Biochemist: The surface this antibody covers is mostly acidic, built from helices and the loops between them, with two arginines and a few small greasy residues among the acids. It belongs to a carrier domain-containing protein from Arcanobacterium, and the binder is an antibody Fv. These are the sequences, each chain numbered sequentially from its first residue.
Target: MDNTDPRDLALAQIRVALDDIAPEINDDEIVPDARLVDDLGLDEVSVWALVTNVEMISKKHVADSAIHALSSVEDLMVLIMDEPATSQEDDAQDLASAAADLASLFNR
Starting binder, heavy-chain then light-chain: VH: QVQLVQSGAELKKPGASVKLSCKASGYTFTDYRMSWVKQATGQGLEWIGEISPKYGETYYNEKFKGRATLTADKSTSTAYMELRSLRSEDSAVYFCARSEGLSPFDIWGTGTTVTVSS VL: DIQMTQSPSSLSASVGDRVTITCKASDHIKNRLAWYQQKPGQAPRLLISGASTLQTGVPSRFSGSGTGKDYTLTISSLQPEDFATYYCQQRKGNSITFGGGTKVEIK

Predicted structure:
């Protein structure tokens, strides 16, 4: 039986997403109150990429307005913990968006 | 207006315990970590540990692990450090200091002098 | 644990002098370095965060520089109120280490 705490799951998903985007950040730096820009050193592009990867991994949607208010790792954790099971429409839209973002990253 | 007000001086005998307090005002207590720092007379700064009051998570310098206990009371915006099994080398000024996330310490308390003597 | 080696342990200087204080980290700390000033009987005061970011209210004669393992605090023209002890601090994750301090004294 998996009794994973929702907060622990959210943090783990963010760590996986960050490992893809910024592998130089150690896991011991990725704590709930770490600030995305000031502590982890992410720029604006990296924060958007982080959110895209987290949406793919968690299967949750994060509204564009909420992304502008992100400051800490916890701010993102809260957004992916409280989402209900995704609808088929939301899953299809999120998957297509994530695929497009990944394609653009490799088309340099 | 941001302040950290620490409890008064303590005189203790070896083997006793002491519990120091640090009351925060002028900011949202749970948005900041609280660290404790030791400074023996004429010596440098030594980090003891840190608590995140929002989650109760604690981190300790290995030198103090097992003797120091950090706690926080969200309802009174007060952080505490208990140091057990006091020795003469524990005589020092103890500061509390806050940080936002993993930032350095922007606000420090006034310090509490602990004297351990027989 | 990351050790911080601060030098010199003390120095003597005159008002108007340029003063430099160094800290070496035992490993790369990604500019997660702070500088503090402490006067006798007082708590430390944060001067610089992120190796080079001057805190609000700190005079512009203070500056920080460095990358990787090697960091420097510079006081471009020492003033009477700058005679104090200075400490560097690293924080890589949840572990915090201070340098041994540099006492700046009147020559």
């Amino acid at each position: 039986m998996d009794n994973t705490d929702p907060r622990d799951l959210a943090l783990a998903q963010i760590r996986v997403a960050l490992d893809d985007i910024a592998p130089e950040i150690n896991d011991d730096e990725i704590v709930p109150d770490a600030r995305l820009v000031d502590d982890l050193g992410l720029d604006e592009v990296s924060v958007w990429a982080l959110v895209t990867n987290v949406e793919m991994i968690s299967k949750k949607h994060v509204a564009d307005s909420a992304i502008h208010a992100l400051s800490s790792v916890e701010d993102l954790m809260v957004l992916i913990m409280d989402e209900p099971a995704t609808s088929q429409e939301d899953d299809a839209q999120d998957l297509a968006s994530a695929a497009a973002d990944l394609a653009s990253l490799f088309n340099r | 207006q941001v302040q950290l007000v620490q409890s008064g001086a303590e005189l203790k005998k070896p083997g006793a315990s002491v519990k120091l307090s640090c009351k925060a005002s002028g900011y949202t207590f749970t948005d900041y970590r609280m660290s404790w720092v030791k400074q023996a007379t004429g010596q440098g700064l030594e980090w003891i540990g840190e608590i995140s009051p929002k989650y109760g998570e604690t981190y300790y310098n290995e030198k103090f692990k097992g003797r120091a206990t950090l706690t926080a009371d969200k309802s009174t915006s007060t952080a505490y450090m208990e140091l057990r099994s006091l020795r003469s080398e524990d005589s020092a000024v103890y500061f509390c200091a806050r940080s936002e996330g993993l930032s350095p310490f922007d606000i420090w308390g006034t310090g509490t002098t602990v004297t351990v003597s027989s | 644990d990351i050790q911080m080696t601060q030098s010199p342990s003390s120095l003597s200087a005159s008002v108007g002098d340029r003063v430099t204080i160094t800290c070496k980290a035992s490993d790369h700390i990604k500019n997660r370095l702070a500088w503090y000033q402490q006067k006798p009987g007082q708590a430390p005061r944060l001067l610089i965060s992120g190796a080079s970011t001057l805190q609000t209210g700190v005079p512009s004669r203070f500056s920080g520089s460095g990358t990787g393992k090697d960091y420097t605090l510079t006081i471009s023209s020492l003033q009477p109120e700058d005679f104090a002890t200075y400490y560097c601090q690293q924080r890589k994750g949840n572990s915090i280490t201070f340098g041994g301090g540099t006492k700046v004294e009147i020559k």

Structural biologist: Everything I say about them is computed: a structure prediction model supplies the poses, and its interface score, not an assay, decides whether a variant counts as better or worse. In the starting model, heavy-chain Arg33 pairs with target Asp33, heavy-chain Lys54 with target Glu74, and heavy-chain Glu100 with target Arg35. Light-chain Lys30 and Arg32 both reach target Glu29. Heavy-chain Leu102 sits among target Glu29, Val31, Ala34 and Asp39.

Biochemist: Take that leucine, in CDR-H3. I'm deciding whether to order the heavy-chain Leu102→Arg variant. Does it bind the target better or worse than the baseline, which is the starting design?

Structural biologist: Worse; predicted binding drops a long way, and the baseline stays. Leu102 packs on target Glu29, Val31, Ala34 and Asp39, and its backbone hydrogen-bonds to Asp39. With arginine the model settles on no reliable placement, so there are no new contacts to read. A likely reason is that a long, charged side chain is a poor replacement for a compact greasy one beside Val31 and Ala34.

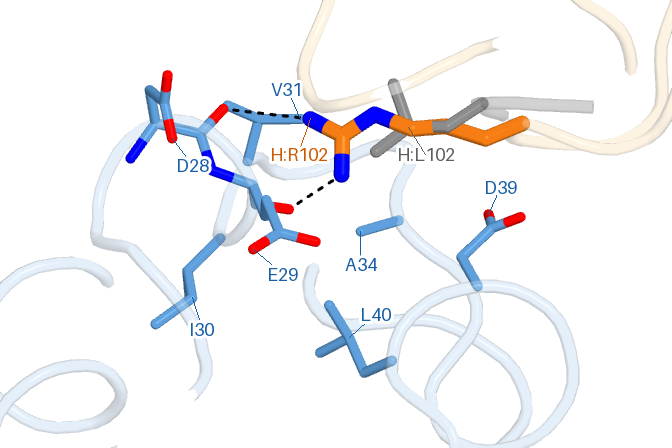
Heavy-chain Leu102→Arg, with the old side chain in gray, the new one in orange and target residues including Glu29, Val31, Ala34 and Asp39 in blue. These views use one predicted model apiece and draw its polar contacts as dashes; some don't hold up in repeat predictions, and the text doesn't count them.

Biochemist: Next door in CDR-H3, could heavy-chain Ser103→Gly give the binder a tighter hold on the target?

Structural biologist: Yes, a tighter hold is predicted, and this variant becomes the baseline. Ser103 only grazes target Arg35 and Asp39. Gly103 has no side chain to offer, but its backbone hydrogen-bonds to Asp39. Glycine's extra flexibility may let the loop settle closer to that aspartate.

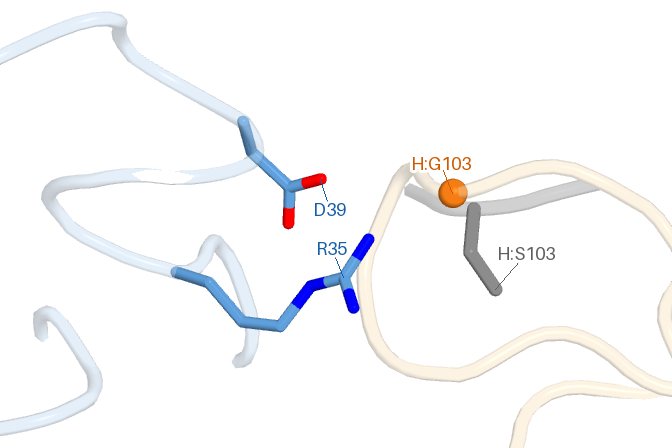
Heavy-chain Ser103→Gly beside target Arg35 and Asp39.

Biochemist: Now CDR-H2. Does the heavy-chain Tyr55→Leu substitution tend to improve or spoil binding?

Structural biologist: It seems to do neither; the prediction is about level, so the baseline keeps its tyrosine. Tyr55 packs on target Arg7, Pro32 and Glu74 and hydrogen-bonds to Glu74. Leu55 keeps only the packing on Pro32. Leucine cannot make the side-chain hydrogen bond, yet the model charges little for losing it, and the contacts don't show what compensates.

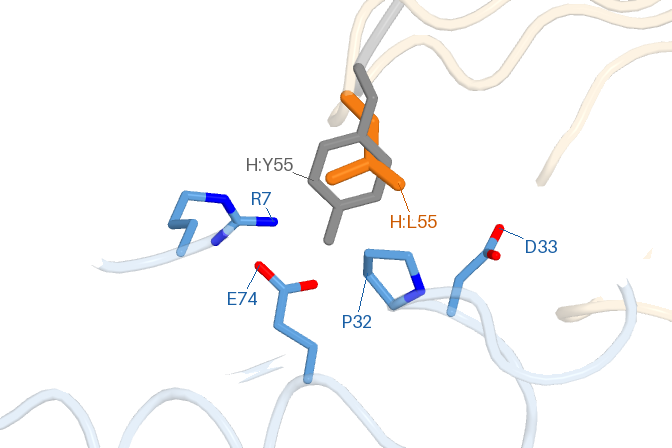
Heavy-chain Tyr55→Leu near target Arg7, Pro32, Asp33 and Glu74.

Biochemist: A pair this time: heavy-chain Ser52→Arg in CDR-H2 with heavy-chain Gly101→Pro in CDR-H3. Is it bad news for binding?

Structural biologist: Yes, the prediction is bad news, and the baseline stands. Ser52 merely brushes target Asp33, whereas Arg52 packs on it and forms salt bridges with both Asp33 and Glu74. It also lies near target Arg7, a like charge. Gly101 has only light contact with Asp33 and Asp39; Pro101 packs on Asp33. Meanwhile Glu100 loses its packing on target Arg35 and its backbone hydrogen bond there, and Leu102 loses Val31. Rigid proline may disturb the CDR-H3 loop, but the two substitutions came together, so neither can be blamed alone.

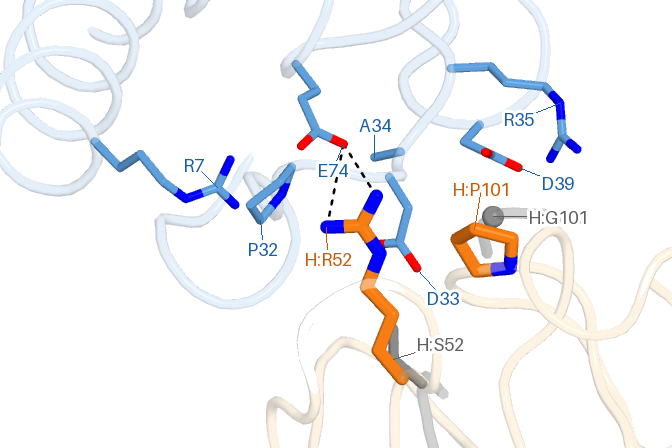
Heavy-chain Ser52→Arg and Gly101→Pro, with target residues including Arg7, Asp33, Arg35 and Glu74.

Biochemist: I'm deciding whether to order a variant with heavy-chain Tyr55→Val and light-chain Asn94→His, the latter in CDR-L3. Better or worse than the baseline?

Structural biologist: Worse; predicted binding falls heavily, and the baseline is unchanged. Val55 has only faint contact with target Arg7 and Glu74, where tyrosine packs and hydrogen-bonds. On the light-chain, the Asn94 side chain hydrogen-bonds to the backbone of target Asp28; His94 gives that up and packs on Val31. Valine is smaller than tyrosine and may leave a gap, but losing the tyrosine's hydrogen bond can't be the whole story, since leucine lost it too at little predicted cost. How much belongs to histidine is unresolved.

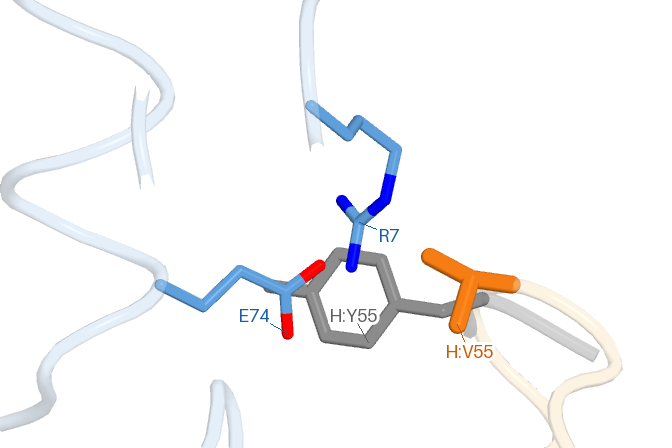
Heavy-chain Tyr55→Val near target Arg7 and Glu74, with the old binder laid onto the new pose.

Biochemist: Back in CDR-H3, could heavy-chain Gly101→Ala together with heavy-chain Leu102→Ile give a tighter hold?

Structural biologist: No, a much looser hold is predicted, and the baseline remains. Gly101 lightly touches target Asp33 and Asp39, while Leu102 packs on Glu29, Val31, Ala34 and Asp39. The variant has no dependable pose, so its contacts can't be compared. Both changes are small and nonpolar, which suggests a tightly fitted loop, though the pair doesn't reveal which one matters more.

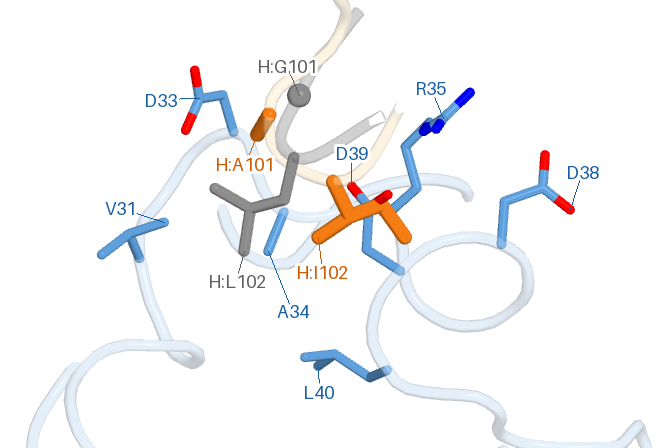
Heavy-chain Leu102→Ile and Gly101→Ala, with the variant laid onto the earlier design's pose near target Val31, Asp33, Ala34 and Asp39.

Biochemist: Then Gly101 by itself. Does heavy-chain Gly101→Lys tend to improve or spoil binding?

Structural biologist: It tends to spoil it, by a large predicted margin, so glycine stays in the baseline. Aspartates 33 and 39 of the target lie close by, and a positive charge might look welcome there. Yet the model finds no trustworthy placement for the lysine variant. The likelier problem is bulk: glycine has no side chain, and lysine's is long.

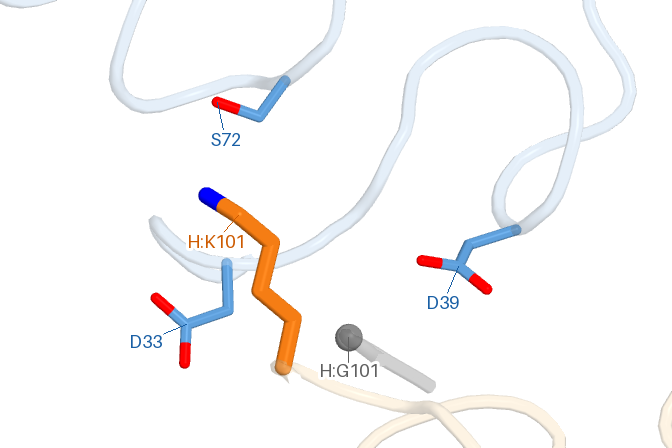
Heavy-chain Gly101→Lys near target Asp33, Asp39 and Ser72.

Biochemist: On the light-chain, consider Lys92→Arg with Asn94→Ile, both in CDR-L3. Is that pair bad news?

Structural biologist: No, the prediction is good news, and the pair joins the baseline. Lys92 barely meets target Asn26 and Glu29; Arg92 forms a salt bridge with Asp28. Asn94 gives up its hydrogen bond to the Asp28 backbone, and Ile94 packs on Val31, Pro32 and Asp33 instead. The whole binder also shifts. Heavy-chain Arg33 gains a salt bridge with Glu74, and Lys54 trades Glu74 for Asp75. Against that, Tyr55 loses its hydrogen bond to Glu74, Leu102 loses Glu29, and heavy-chain Glu50 comes near Asp33, a like charge. A charge pair plus greasy packing plausibly helps, but the credit can't be divided.

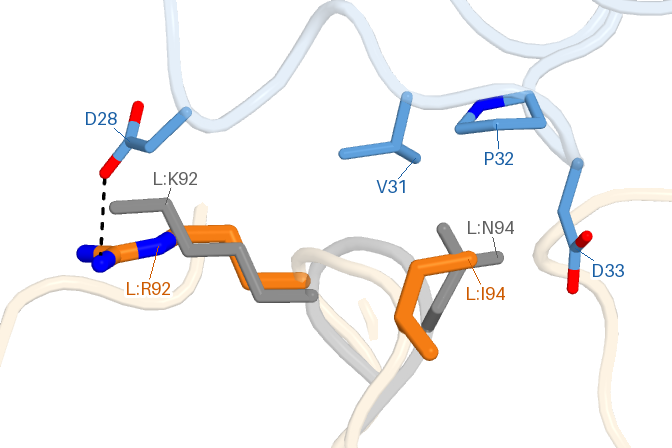
Light-chain Asn94→Ile and Lys92→Arg near target Asp28, Val31, Pro32 and Asp33, with the old binder laid onto the new pose.

Biochemist: With Arg33 in CDR-H1 now reaching two acids, I'm deciding whether to order heavy-chain Arg33→Lys. Better or worse?

Structural biologist: Worse; predicted binding drops, and the arginine stays. Lys33 still packs on target Asp33 and keeps that salt bridge, but the one with Glu74 is gone. Elsewhere, heavy-chain Tyr59 loses its hydrogen bond to Arg7, and light-chain Arg91 its salt bridge with Asp33. Both side chains are positive, so charge alone isn't enough; arginine's broader charged group probably serves two acids more easily.

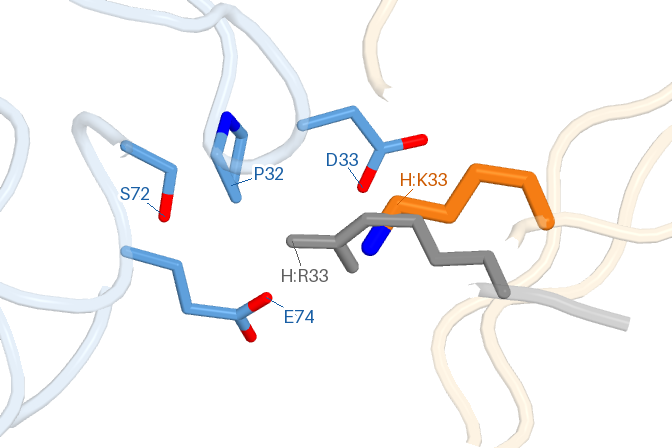
Heavy-chain Arg33→Lys near target Pro32, Asp33, Ser72 and Glu74.

Biochemist: Could larger aromatics, heavy-chain Tyr59→Trp in CDR-H2 plus heavy-chain Leu102→Phe in CDR-H3, give a tighter hold?

Structural biologist: No, a far looser hold is predicted, and the baseline keeps both residues. Tyr59 packs on target Pro32 and hydrogen-bonds to Arg7 and Glu74. Leu102 now packs on Val31, Asp33, Ala34 and Asp39, with its backbone bonded to Asp39. The model gives no firm pose for the variant. Extra size may not fit, but the pair doesn't tell us at which position.

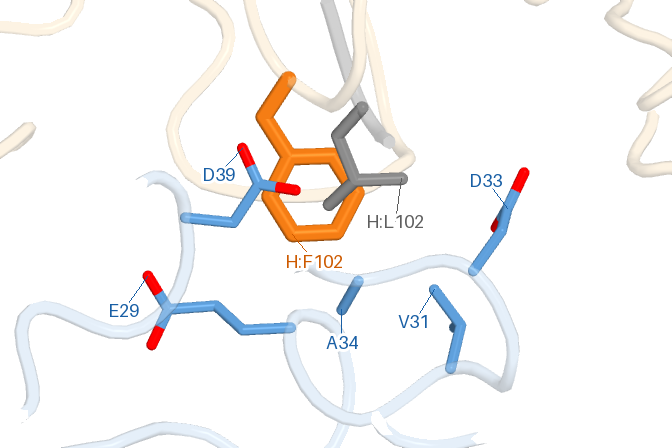
Heavy-chain Leu102→Phe near target Glu29, Val31, Asp33, Ala34 and Asp39.

Biochemist: Does combining heavy-chain Gly101→Asp with heavy-chain Gly103→Ser, which restores the original serine, tend to improve or spoil binding?

Structural biologist: It tends to spoil it, with a large predicted loss, so both glycines remain in the baseline. Each makes only slight contact: Gly101 with target Asp33, Arg35 and Asp39, Gly103 with Arg35 and Asp39. No believable pose emerges for the variant. A negative side chain close to two aspartates is an unpromising choice, but the serine came with it, so the blame is shared.

Biochemist: Is heavy-chain Ser52→Thr, a gentle change in CDR-H2, bad news for binding?

Structural biologist: Yes, it is predicted to be bad news, and serine is retained. Ser52 lightly touches target Glu74; Thr52 lightly touches Asp33 instead. Tyr59 stops packing on Pro32, and light-chain Ile94 stops packing on Asp33. Threonine's additional methyl group may nudge the neighbors, but the direct contacts explain little.

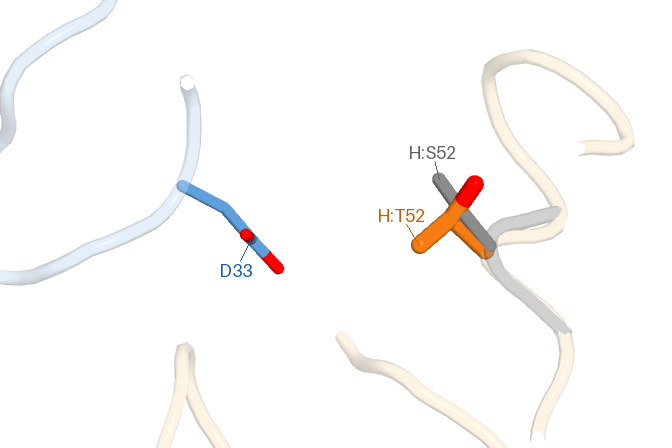
Heavy-chain Ser52→Thr near target Asp33, with the old binder laid onto the new pose.

Biochemist: I'm deciding whether to order heavy-chain Leu102→Tyr with light-chain Ile94→Arg. Better or worse than the baseline?

Structural biologist: Worse; predicted binding drops sharply, and the baseline holds. Tyr102 keeps the backbone hydrogen bond to target Asp39, and its side chain bonds to the backbone of Glu29, but it packs only on Asp39. Arg94 bonds to the Asp28 backbone and packs on Glu29, abandoning Val31, Pro32 and Asp33. The binder shifts, and Arg33 loses its salt bridge with Glu74 and its packing on Asp33. New polar contacts apparently don't repay the lost greasy packing, though the two substitutions can't be separated.

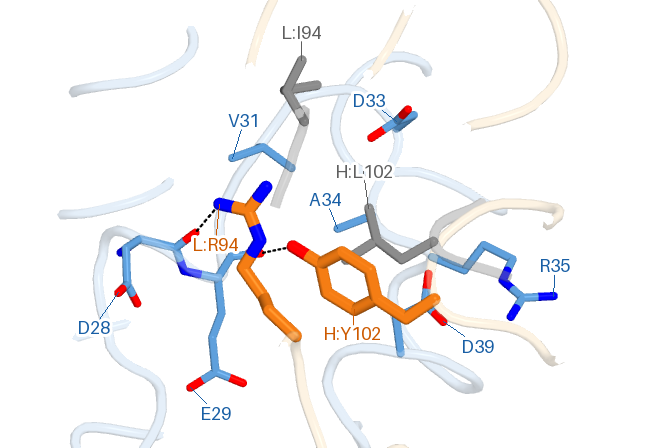
Heavy-chain Leu102→Tyr and light-chain Ile94→Arg, with target residues including Asp28, Glu29, Val31 and Asp39.

Biochemist: Heavy-chain Glu50 in CDR-H2 faces a like charge. Could Glu50→Asn give a tighter hold?

Structural biologist: No, the predicted hold stays similar, so the baseline keeps glutamate. Asn50 only skims target Asp33 and removes the like charge. But Leu102 loses its packing on Val31, and light-chain Ile94 its packing on Asp33. Those losses may offset the electrostatic relief.

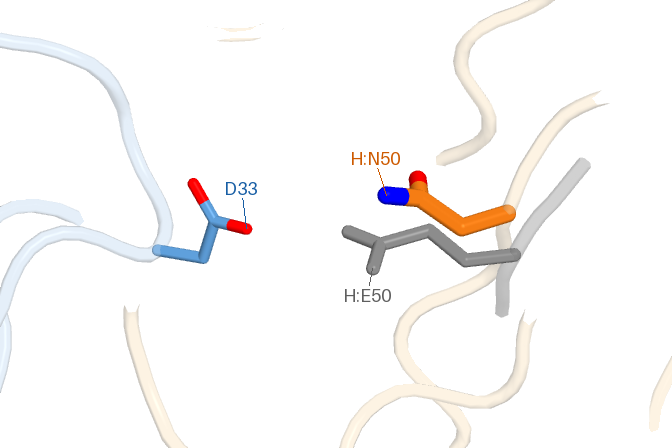
Heavy-chain Glu50→Asn near target Asp33.

Biochemist: Does heavy-chain Glu100→Arg in CDR-H3 tend to improve or spoil binding?

Structural biologist: It tends to spoil it, according to the prediction, and Glu100 stays. Glutamate packs on target Arg35 and forms a salt bridge with it. Arg100 keeps just the backbone hydrogen bond to Arg35, and Tyr59 loses its bond to Arg7. The plain inference is charge: two arginines repel where an acid and an arginine attract.

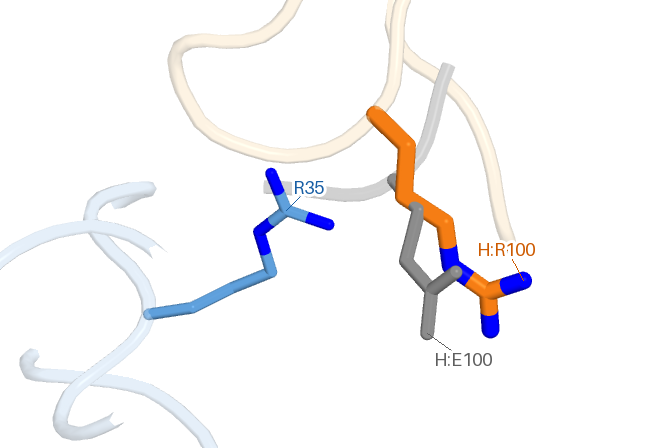
Heavy-chain Glu100→Arg facing target Arg35.

Biochemist: Returning to CDR-H1, is heavy-chain Arg33→Asn bad news?

Structural biologist: Yes, bad news is predicted, and the baseline again keeps arginine. Asn33 manages a hydrogen bond to target Asp33, but both salt bridges, to Asp33 and Glu74, disappear. Tyr59 packs on Asp33 but loses Arg7, light-chain Arg91 loses its salt bridge with Asp33, and heavy-chain Glu57 ends up near Glu74, a like charge. A short neutral side chain likely can't replace arginine between two acids; lysine, too, lost the Glu74 link.

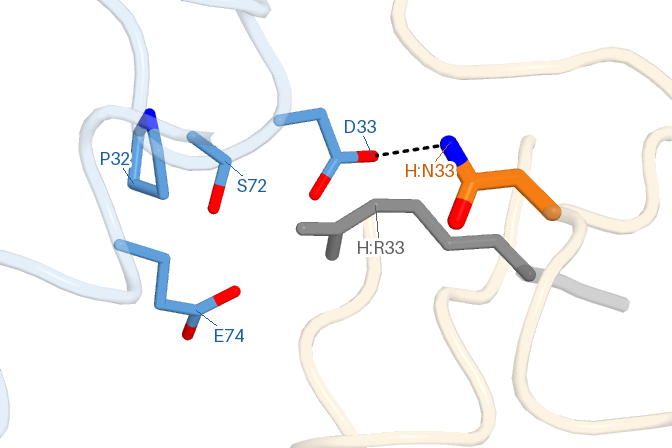
Heavy-chain Arg33→Asn near target Pro32, Asp33, Ser72 and Glu74.

Biochemist: I'm deciding whether to order heavy-chain Gly101→Phe. Better or worse?

Structural biologist: Worse; predicted binding drops a great deal, and the baseline is untouched. Gly101 grazes target Asp33, Arg35 and Asp39, and the phenylalanine variant yields no pose worth interpreting. Like lysine, phenylalanine is large, so lack of room is the natural inference.

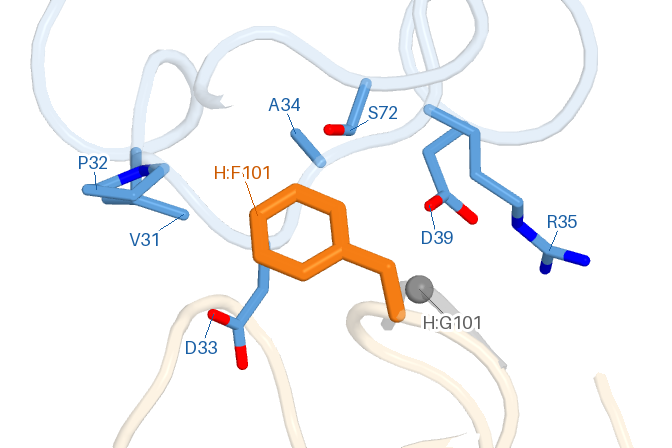
Heavy-chain Gly101→Phe, with the variant laid onto the earlier design's pose near target residues including Val31, Asp33, Arg35 and Asp39.

Biochemist: Could heavy-chain Glu57→Phe, in CDR-H2, give the binder a tighter hold?

Structural biologist: Yes, a tighter hold is predicted, and the variant becomes the baseline. Glu57 packs on target Arg7 and forms a salt bridge with it. Phe57 gives up that charge pair but packs on Arg7, Glu74, Val78 and Met81. There are costs: Tyr59 loses its bond to Arg7, Glu100 its backbone bond to Arg35, and Leu102 its packing on Val31. A broad aromatic ring covering greasy Val78 and Met81 probably outweighs them.

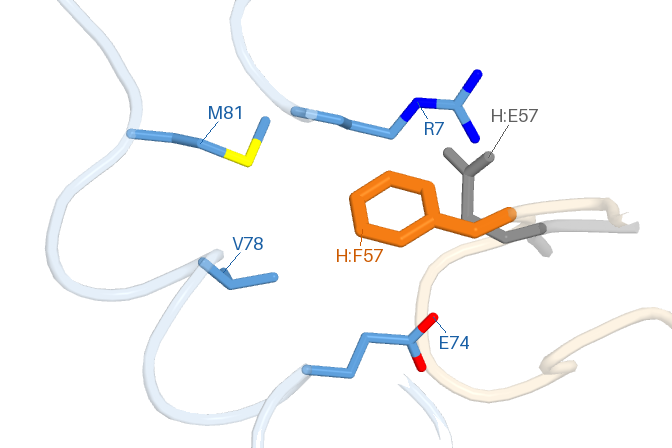
Heavy-chain Glu57→Phe near target Arg7, Glu74, Val78 and Met81.

Biochemist: Which design stands best overall, and what does it carry?

Structural biologist: That variant does. It combines heavy-chain Ser103→Gly and Glu57→Phe with light-chain Lys92→Arg and Asn94→Ile. It is predicted to be far better than the start, though the model is only moderately confident in its interface.
Best design, heavy-chain then light-chain: VH: QVQLVQSGAELKKPGASVKLSCKASGYTFTDYRMSWVKQATGQGLEWIGEISPKYGFTYYNEKFKGRATLTADKSTSTAYMELRSLRSEDSAVYFCARSEGLGPFDIWGTGTTVTVSS VL: DIQMTQSPSSLSASVGDRVTITCKASDHIKNRLAWYQQKPGQAPRLLISGASTLQTGVPSRFSGSGTGKDYTLTISSLQPEDFATYYCQQRRGISITFGGGTKVEIK

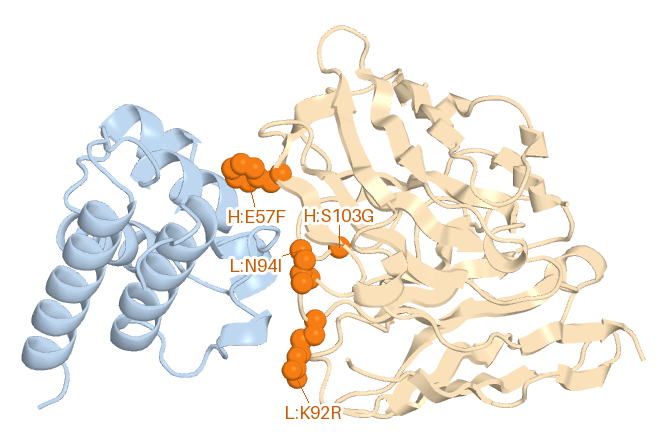
The whole final complex, with the target in pale blue, the binder in pale orange and the side chains that differ from the start as orange spheres.

Biochemist: So what does this target want from a binder?

Structural biologist: The predictions favor matching its charges first. Heavy-chain position 33 wants arginine, shared between target Asp33 and Glu74; lysine and asparagine both fare worse. Position 100 wants an acid opposite target Arg35, not another positive charge. On the light-chain, Lys30, Arg32 and Arg91 face target acids in the final model, but were never varied, so their importance is only inferred.

Biochemist: And the uncharged positions?

Structural biologist: Heavy-chain 102 favors leucine in the pocket near Ala34 and Asp39. Arginine is clearly unfavorable there; isoleucine, phenylalanine and tyrosine appeared only in losing pairs. Keep glycine at 101, because lysine and phenylalanine each fail alone, and the pairs carrying proline, alanine or aspartate lose too. Glycine at 103 is favored over serine. At 57, a broad aromatic over Val78 and Met81 beats a salt bridge to Arg7. Light-chain Arg92 and Ile94 work as a pair, one for Asp28 and the other for Val31 and Asp33, with their separate shares unknown.

Biochemist: Where is there latitude, and what should be avoided?

Structural biologist: Heavy-chain Tyr55 tolerates leucine and Glu50 tolerates asparagine, with no predicted gain from either. Ser52 is less forgiving, since even threonine costs something. Avoid side chains at 101, a positive charge at 100 or 102, and trading away Arg33. Above all, don't assume that an added polar contact pays for itself: on this surface, the predictions favor well-placed charge pairs combined with snug greasy packing.